Interviewer: The target is subunit IIA of a PTS sugar transporter from Microbacterium, and the starting design is a 67-residue minibinder.

Target sequence: MTVILSPLVGVVLPLADVPDQLFAQGAMGPGVAVEPPLEIVDVVSPVEGTLLQVFPHAFVVVTDEGVGVLVHLGLDTVQLQGEGFTPYAAKGDRVAAGTPVIAYDVPAIRAAGLASVVPVVVLERSADDVSLHAAEGAEITPGTPLLSV

Starting binder: SEPEEELREAVQALFRQILRAMRQGDEEAYEELFEELKALAADHPPLQEELEQHLEIIFEFFEARRQ

What does the site look like?

Designer: All structures and binding changes here are computed predictions, not laboratory measurements. The target offers a nonpolar patch around Leu22, Phe23 and Met28, and another on the strands bearing Leu52, Phe55 and Val62. Its polar residues include Asp20, His57, His72, Asp76, Lys91 and Glu124. The binder lays its third helix across this surface, with help from its first. Each candidate is built on the current lead and replaces it only by coming out ahead.

Interviewer: What happens with leucine in place of Phe15 and threonine in place of Glu56?

Designer: The candidate comes out behind in the prediction. On the first helix, Phe15 rests against the target's Leu22, Ala27 and Met28, whereas leucine reaches only Leu22. On the third, threonine gives up a marginal contact. The smaller nonpolar footprint is a plausible cause, though the edits aren't separated.

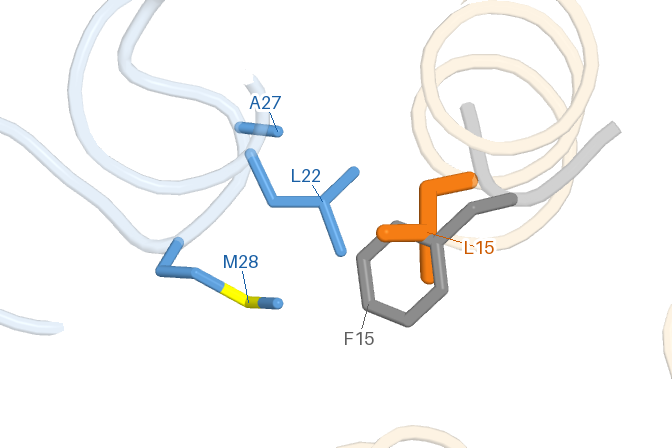
Leucine in place of Phe15 by target Leu22, Ala27 and Met28, with the old side chain gray, the new orange and target residues blue. Dashes in these pictures mark polar contacts in a single prediction; the text goes by what most predictions agree on, which may be fewer bonds.

Interviewer: And glutamate in place of Leu19?

Designer: That is expected to reduce affinity sharply. Either side chain at this first-helix position only grazes the target's Ala27, while elsewhere binder Glu60 loses its hydrogen bond to target Gln53. A charge may be costly in these nonpolar surroundings, but the direct contacts explain little.

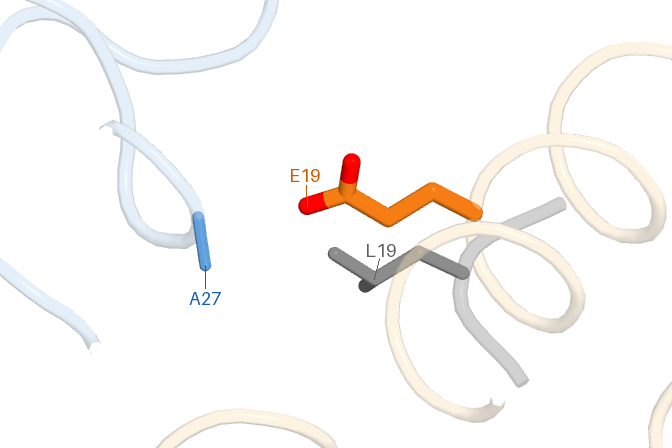
Glutamate in place of Leu19, near target Ala27.

Interviewer: What about asparagine in place of Glu50, with histidine in place of Phe59?

Designer: This pair comes out ahead in the prediction, and both edits carry forward. Glu50, on the third helix, hydrogen-bonds to the target's His72 but holds a negative charge near its Asp76. Neutral asparagine hydrogen-bonds to that aspartate instead. Relief of repulsion is a reasonable inference, although position 59 could contribute despite making no lasting target contact.

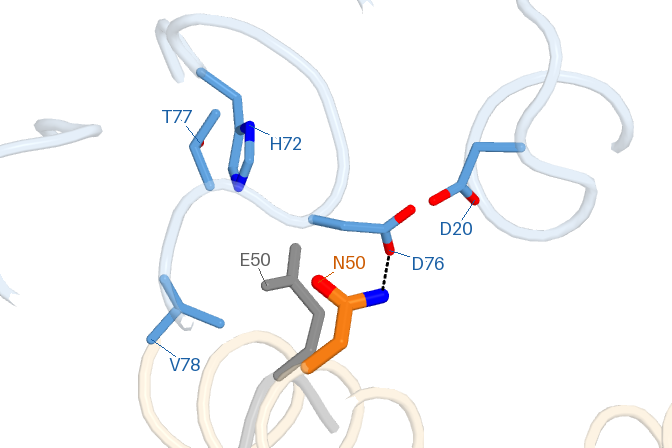
Asparagine in place of Glu50, among target Asp20, His72, Asp76 and Val78.

Interviewer: How about tryptophan in place of Glu60 and valine in place of Phe61?

Designer: The prediction puts it far behind, with no reliable placement on the target. In the current lead's third helix, Glu60 hydrogen-bonds to target Gln53 and forms a salt bridge with target Lys91, while Phe61 nestles among the target's Leu52, Val62, Gly68, Leu123 and Glu124. Losing either the charge or the ring could matter.

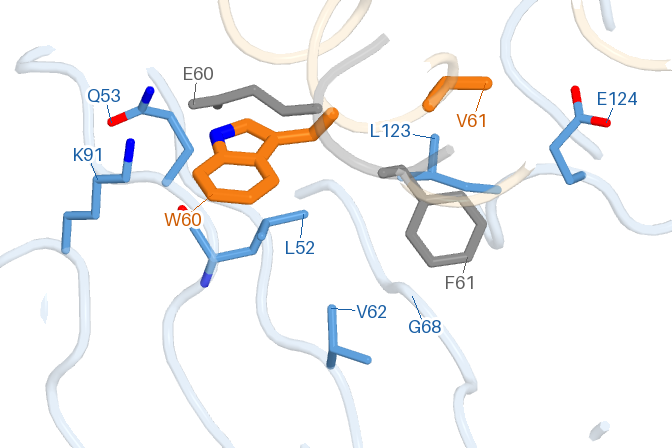
Tryptophan in place of Glu60 and valine in place of Phe61, overlaid on the earlier pose by target Leu52, Gln53, Lys91 and Leu123.

Interviewer: What does histidine in place of Ile58 do?

Designer: Predicted affinity is about unchanged, so isoleucine stays. Both lean on the target's Met28 from the third helix, suggesting some tolerance here, even though contacts elsewhere with the target's His72 and Leu70 disappear.

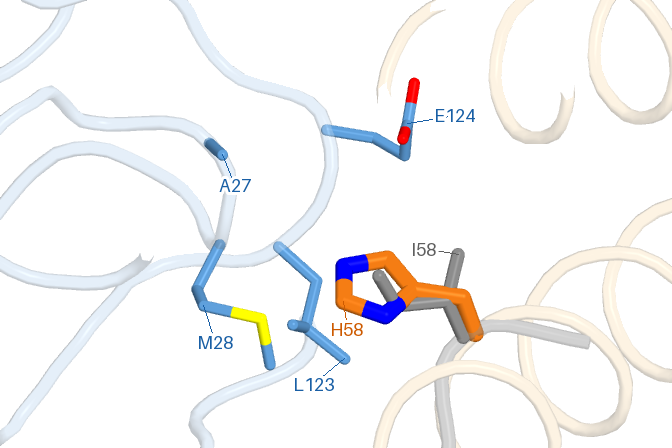
Histidine in place of Ile58, near target Ala27, Met28, Leu123 and Glu124.

Interviewer: Take proline in place of Glu49 together with histidine in place of Arg65.

Designer: A large reduction in affinity is expected, and the binder's position becomes uncertain. Glu49 lies against target Val78 in the current lead, and Arg65 just brushes target Glu124. Proline lacks the backbone hydrogen that helices use for bonding and may distort the third helix, but neither edit is tested alone.

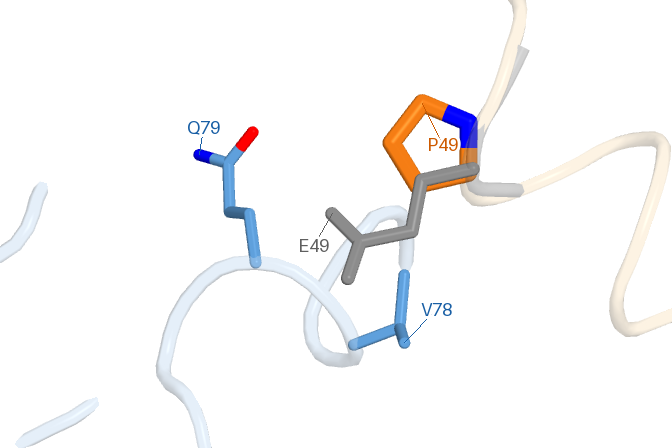
Proline in place of Glu49, beside target Val78 and Gln79.

Interviewer: And valine in place of Phe61 by itself?

Designer: It comes out far behind in the prediction, with no dependable docking. So this edit is damaging even without tryptophan at 60. Valine is probably too short to fill the ring's space between the target's Leu52, Val62 and Leu123, and it is less suited to a helix.

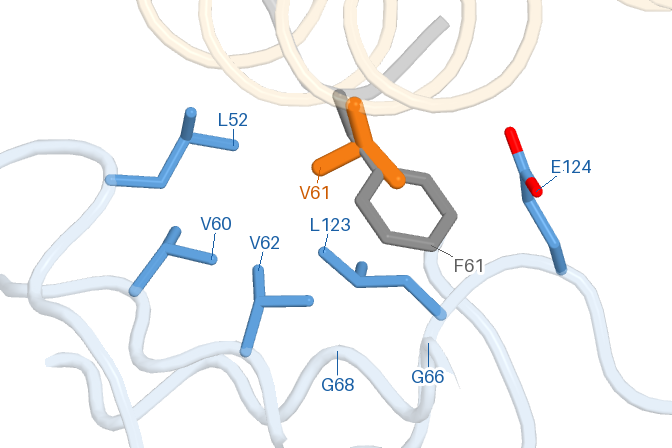
Valine in place of Phe61, facing target Leu52, Val62, Gly68, Leu123 and Glu124.

Interviewer: What comes of methionine in place of Ile18?

Designer: Affinity is expected to fall steeply, and no trustworthy complex emerges. Ile18, on the first helix, has no consistent contact with the target, so the interface doesn't explain this. It may support the binder's own fold.

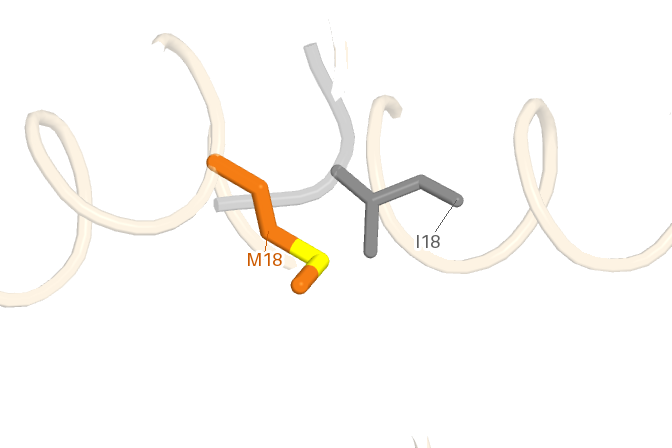
Methionine in place of Ile18, with no target residue close enough to draw.

Interviewer: How does phenylalanine in place of Leu19 fare?

Designer: Far behind in the prediction. Where leucine skims the target's Ala27, the ring presses on its Ala27, Met28 and Glu124. However, binder Arg23 loses its salt bridge to that glutamate, and binder Phe62 loses contact with it too. The added bulk may displace its neighbors, so touching more of the target need not help.

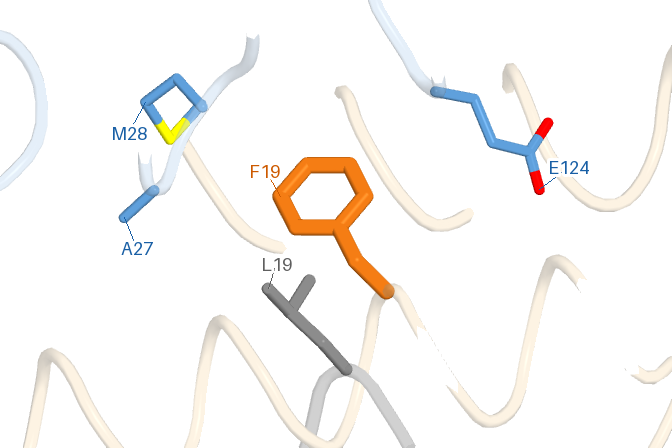
Phenylalanine in place of Leu19, by target Ala27, Met28 and Glu124.

Interviewer: And alanine in place of Ile57?

Designer: This is expected to reduce affinity greatly, and it leaves the binding arrangement unresolved. From the middle of the third helix, Ile57 meets the target's Phe55 and Leu70. Alanine's lone methyl group presumably leaves that nonpolar surface poorly covered.

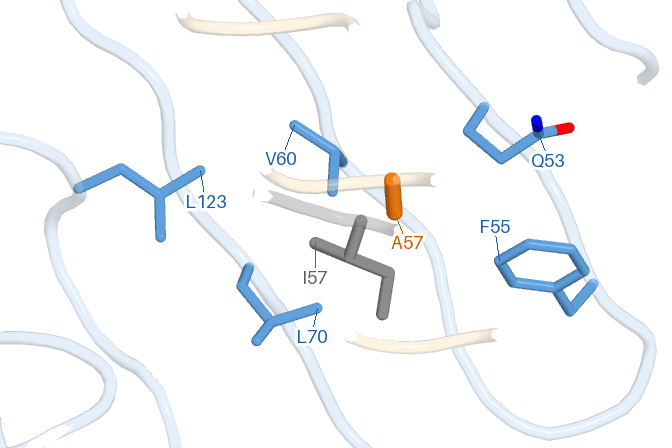
Alanine in place of Ile57, opposite target Phe55, Val60, Leu70 and Leu123.

Interviewer: What about glutamate in place of the binder's Gln53?

Designer: It is expected to enhance affinity and joins the current lead. Glutamine at this third-helix position already hydrogen-bonds to the target's His57 and His72. Glutamate keeps those bonds, though it loses contact with target Phe55, and its charge may strengthen them, especially if either histidine is protonated. Binder Asn50 also gains a hydrogen bond to target Asp20.

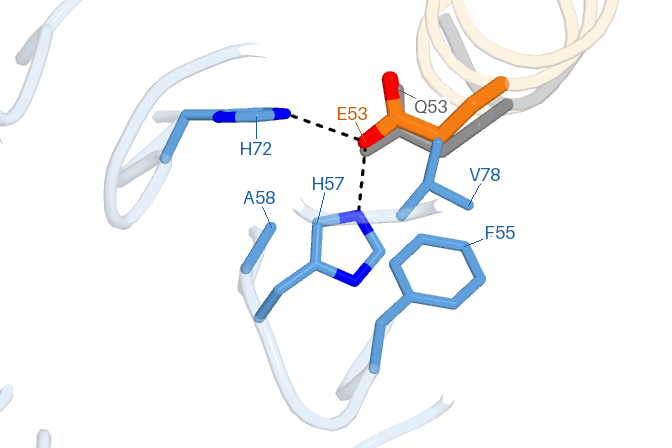
Glutamate in place of binder Gln53, near target Phe55, His57, His72 and Val78.

Interviewer: And proline in place of that Glu53?

Designer: The candidate falls far behind in the prediction and has no convincing fit to the target. Proline cannot reproduce glutamate's hydrogen bonds to the target's histidines, and it probably bends the main binding helix as well.

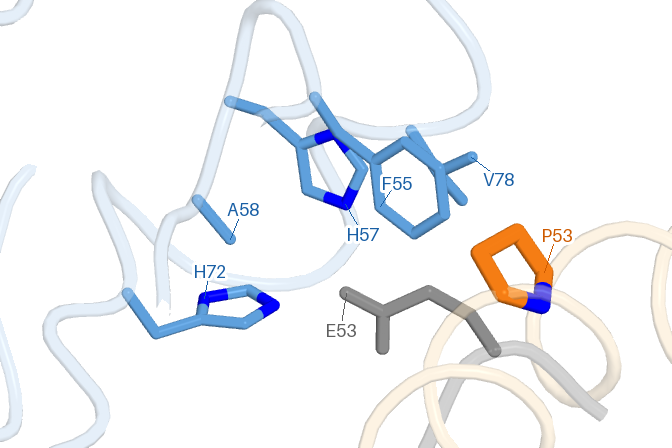
Proline in place of Glu53, near target His57, His72 and Val78.

Interviewer: What does isoleucine in place of Glu56 change?

Designer: It comes out about level in the prediction and isn't kept. Glutamate hardly reaches target Gln53, and isoleucine hardly reaches target Phe55, as suits a position on the rim of the interface.

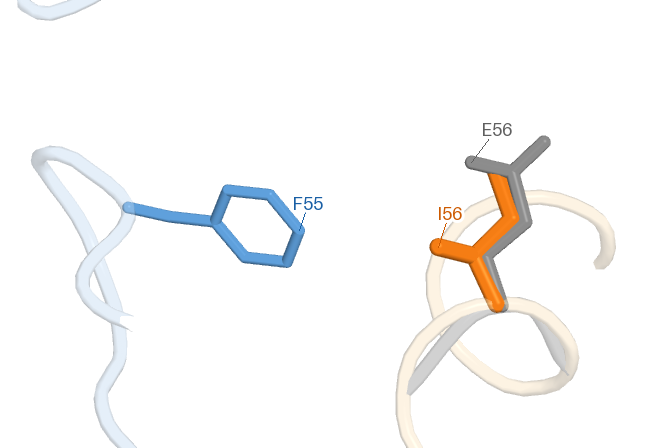
Isoleucine in place of Glu56, beside target Phe55.

Interviewer: And glutamine in place of Glu56?

Designer: Expected affinity again holds about steady, so glutamate remains. Glutamine does settle against the target's Phe55, but that peripheral contact apparently adds little.

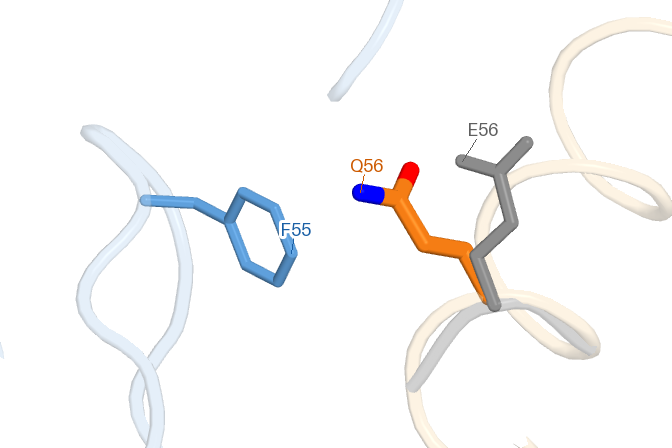
Glutamine in place of Glu56, beside target Phe55.

Interviewer: How about methionine in place of Phe15, with tyrosine in place of Phe62?

Designer: Together they are expected to reduce affinity. Like leucine earlier, methionine keeps the target's Leu22 but misses its Ala27 and Met28. Tyrosine preserves the contact with target Glu124, whose salt bridge shifts from binder Arg23 to Arg65. Both replacements of Phe15 suggest that its broad ring matters, though each comes with another edit.

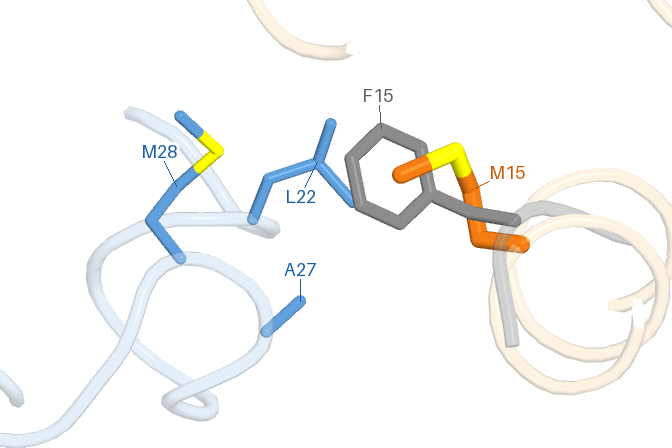
Methionine in place of Phe15, by target Leu22, Ala27 and Met28.

Interviewer: What follows from valine in place of Glu53 and leucine in place of Ile57?

Designer: In the prediction, they land far behind. Valine touches the target's Phe55 and Val78 but cannot hydrogen-bond to its histidines. Leucine keeps target Phe55 while trading the target's Leu70 for its Gln53 and Val60. The lost polar bonds are a likely cost, and the altered shape at 57 may add to it.

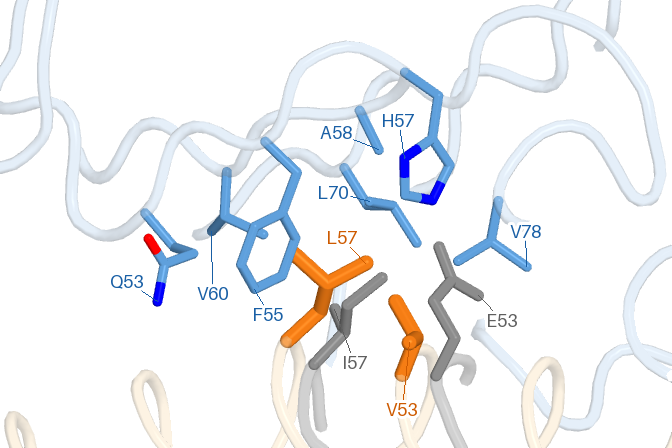
Valine in place of Glu53 and leucine in place of Ile57, among target Phe55, His57, Val60, Leu70 and Val78.

Interviewer: And isoleucine in place of Phe62?

Designer: That comes out ahead in the prediction and becomes the current lead. Both side chains, late in the third helix, rest on target Glu124. The difference appears at binder Ile57, which now also reaches target Leu123. Perhaps the smaller residue lets the helix sit more snugly.

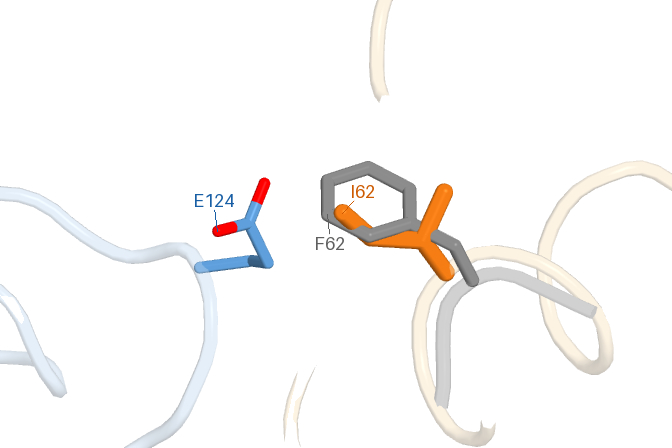
Isoleucine in place of Phe62, next to target Glu124.

Interviewer: What about valine in place of Pro46?

Designer: The prediction is roughly a tie, and proline stays. At the start of the third helix, valine makes fuller contact with target Gln79 than proline does, but a nonpolar group probably gains little against that polar edge.

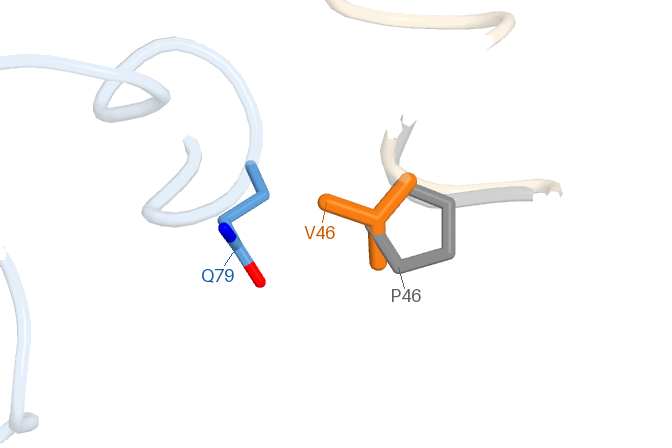
Valine in place of Pro46, next to target Gln79.

Interviewer: And asparagine in place of Glu53, with glutamate in place of Ile57?

Designer: They are expected to reduce affinity severely, and the binder cannot be placed with confidence. Asparagine may be too short to bridge the target's histidines as Glu53 does. Glutamate would put a charge where Ile57 covers the target's nonpolar Phe55, Leu70 and Leu123. Either edit could be responsible.

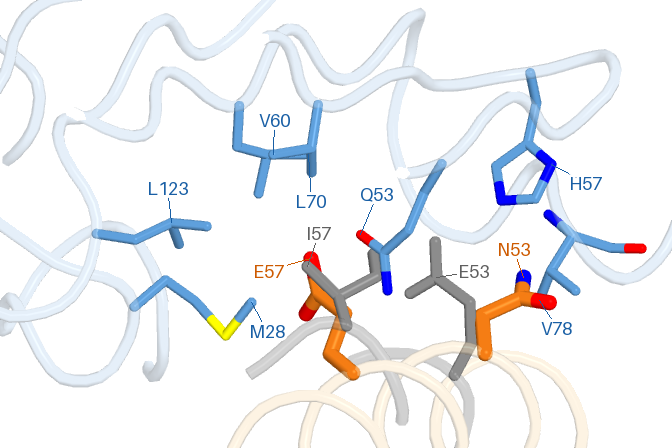
Asparagine in place of Glu53 and glutamate in place of Ile57, overlaid on the earlier pose near target His57, Leu70, Val78 and Leu123.

Interviewer: Which design is best overall?

Designer: The one carrying Asn50, Glu53, His59 and Ile62. It comes out far ahead of the start in the prediction, with a confidently modelled interface.

Final binder: SEPEEELREAVQALFRQILRAMRQGDEEAYEELFEELKALAADHPPLQENLEEHLEIIHEFIEARRQ

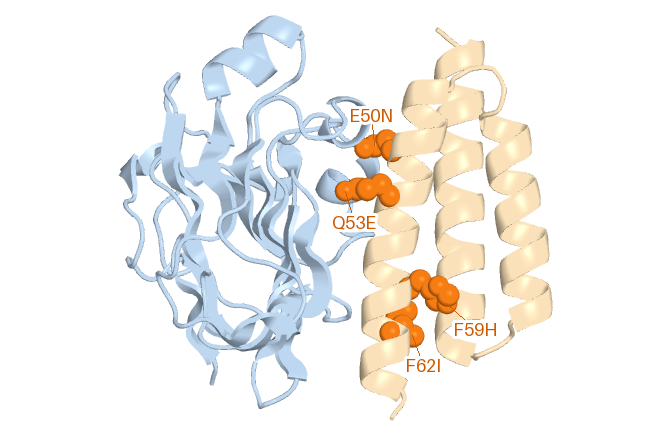
The final complex, with the target pale blue, the binder pale orange and side chains that differ from the start as orange spheres.

Interviewer: So what does this target want from a binder?

Designer: The predictions favor a helix with substantial nonpolar side chains facing the target's strands, namely isoleucine at 57 and phenylalanine at 61. Shrinking either is very costly. On the first helix, an aromatic ring at 15 appears to suit the target's Leu22, Ala27 and Met28.

Around that core, they favor polar groups matched to their neighbors: glutamate at 53 for the target's histidines, and probably a neutral hydrogen-bond donor at 50 for its aspartates. The best design also retains salt bridges from Arg23 to target Glu124 and from Glu60 to target Lys91, though neither is tested alone. Isoleucine is preferred to phenylalanine at 62, while 46, 56 and 58 tolerate the replacements tried.

The predictions argue against proline within the binding helix, charge or extra bulk at 19, and probably charge at 57. They also favor keeping Ile18, which seems to matter without steadily touching the target.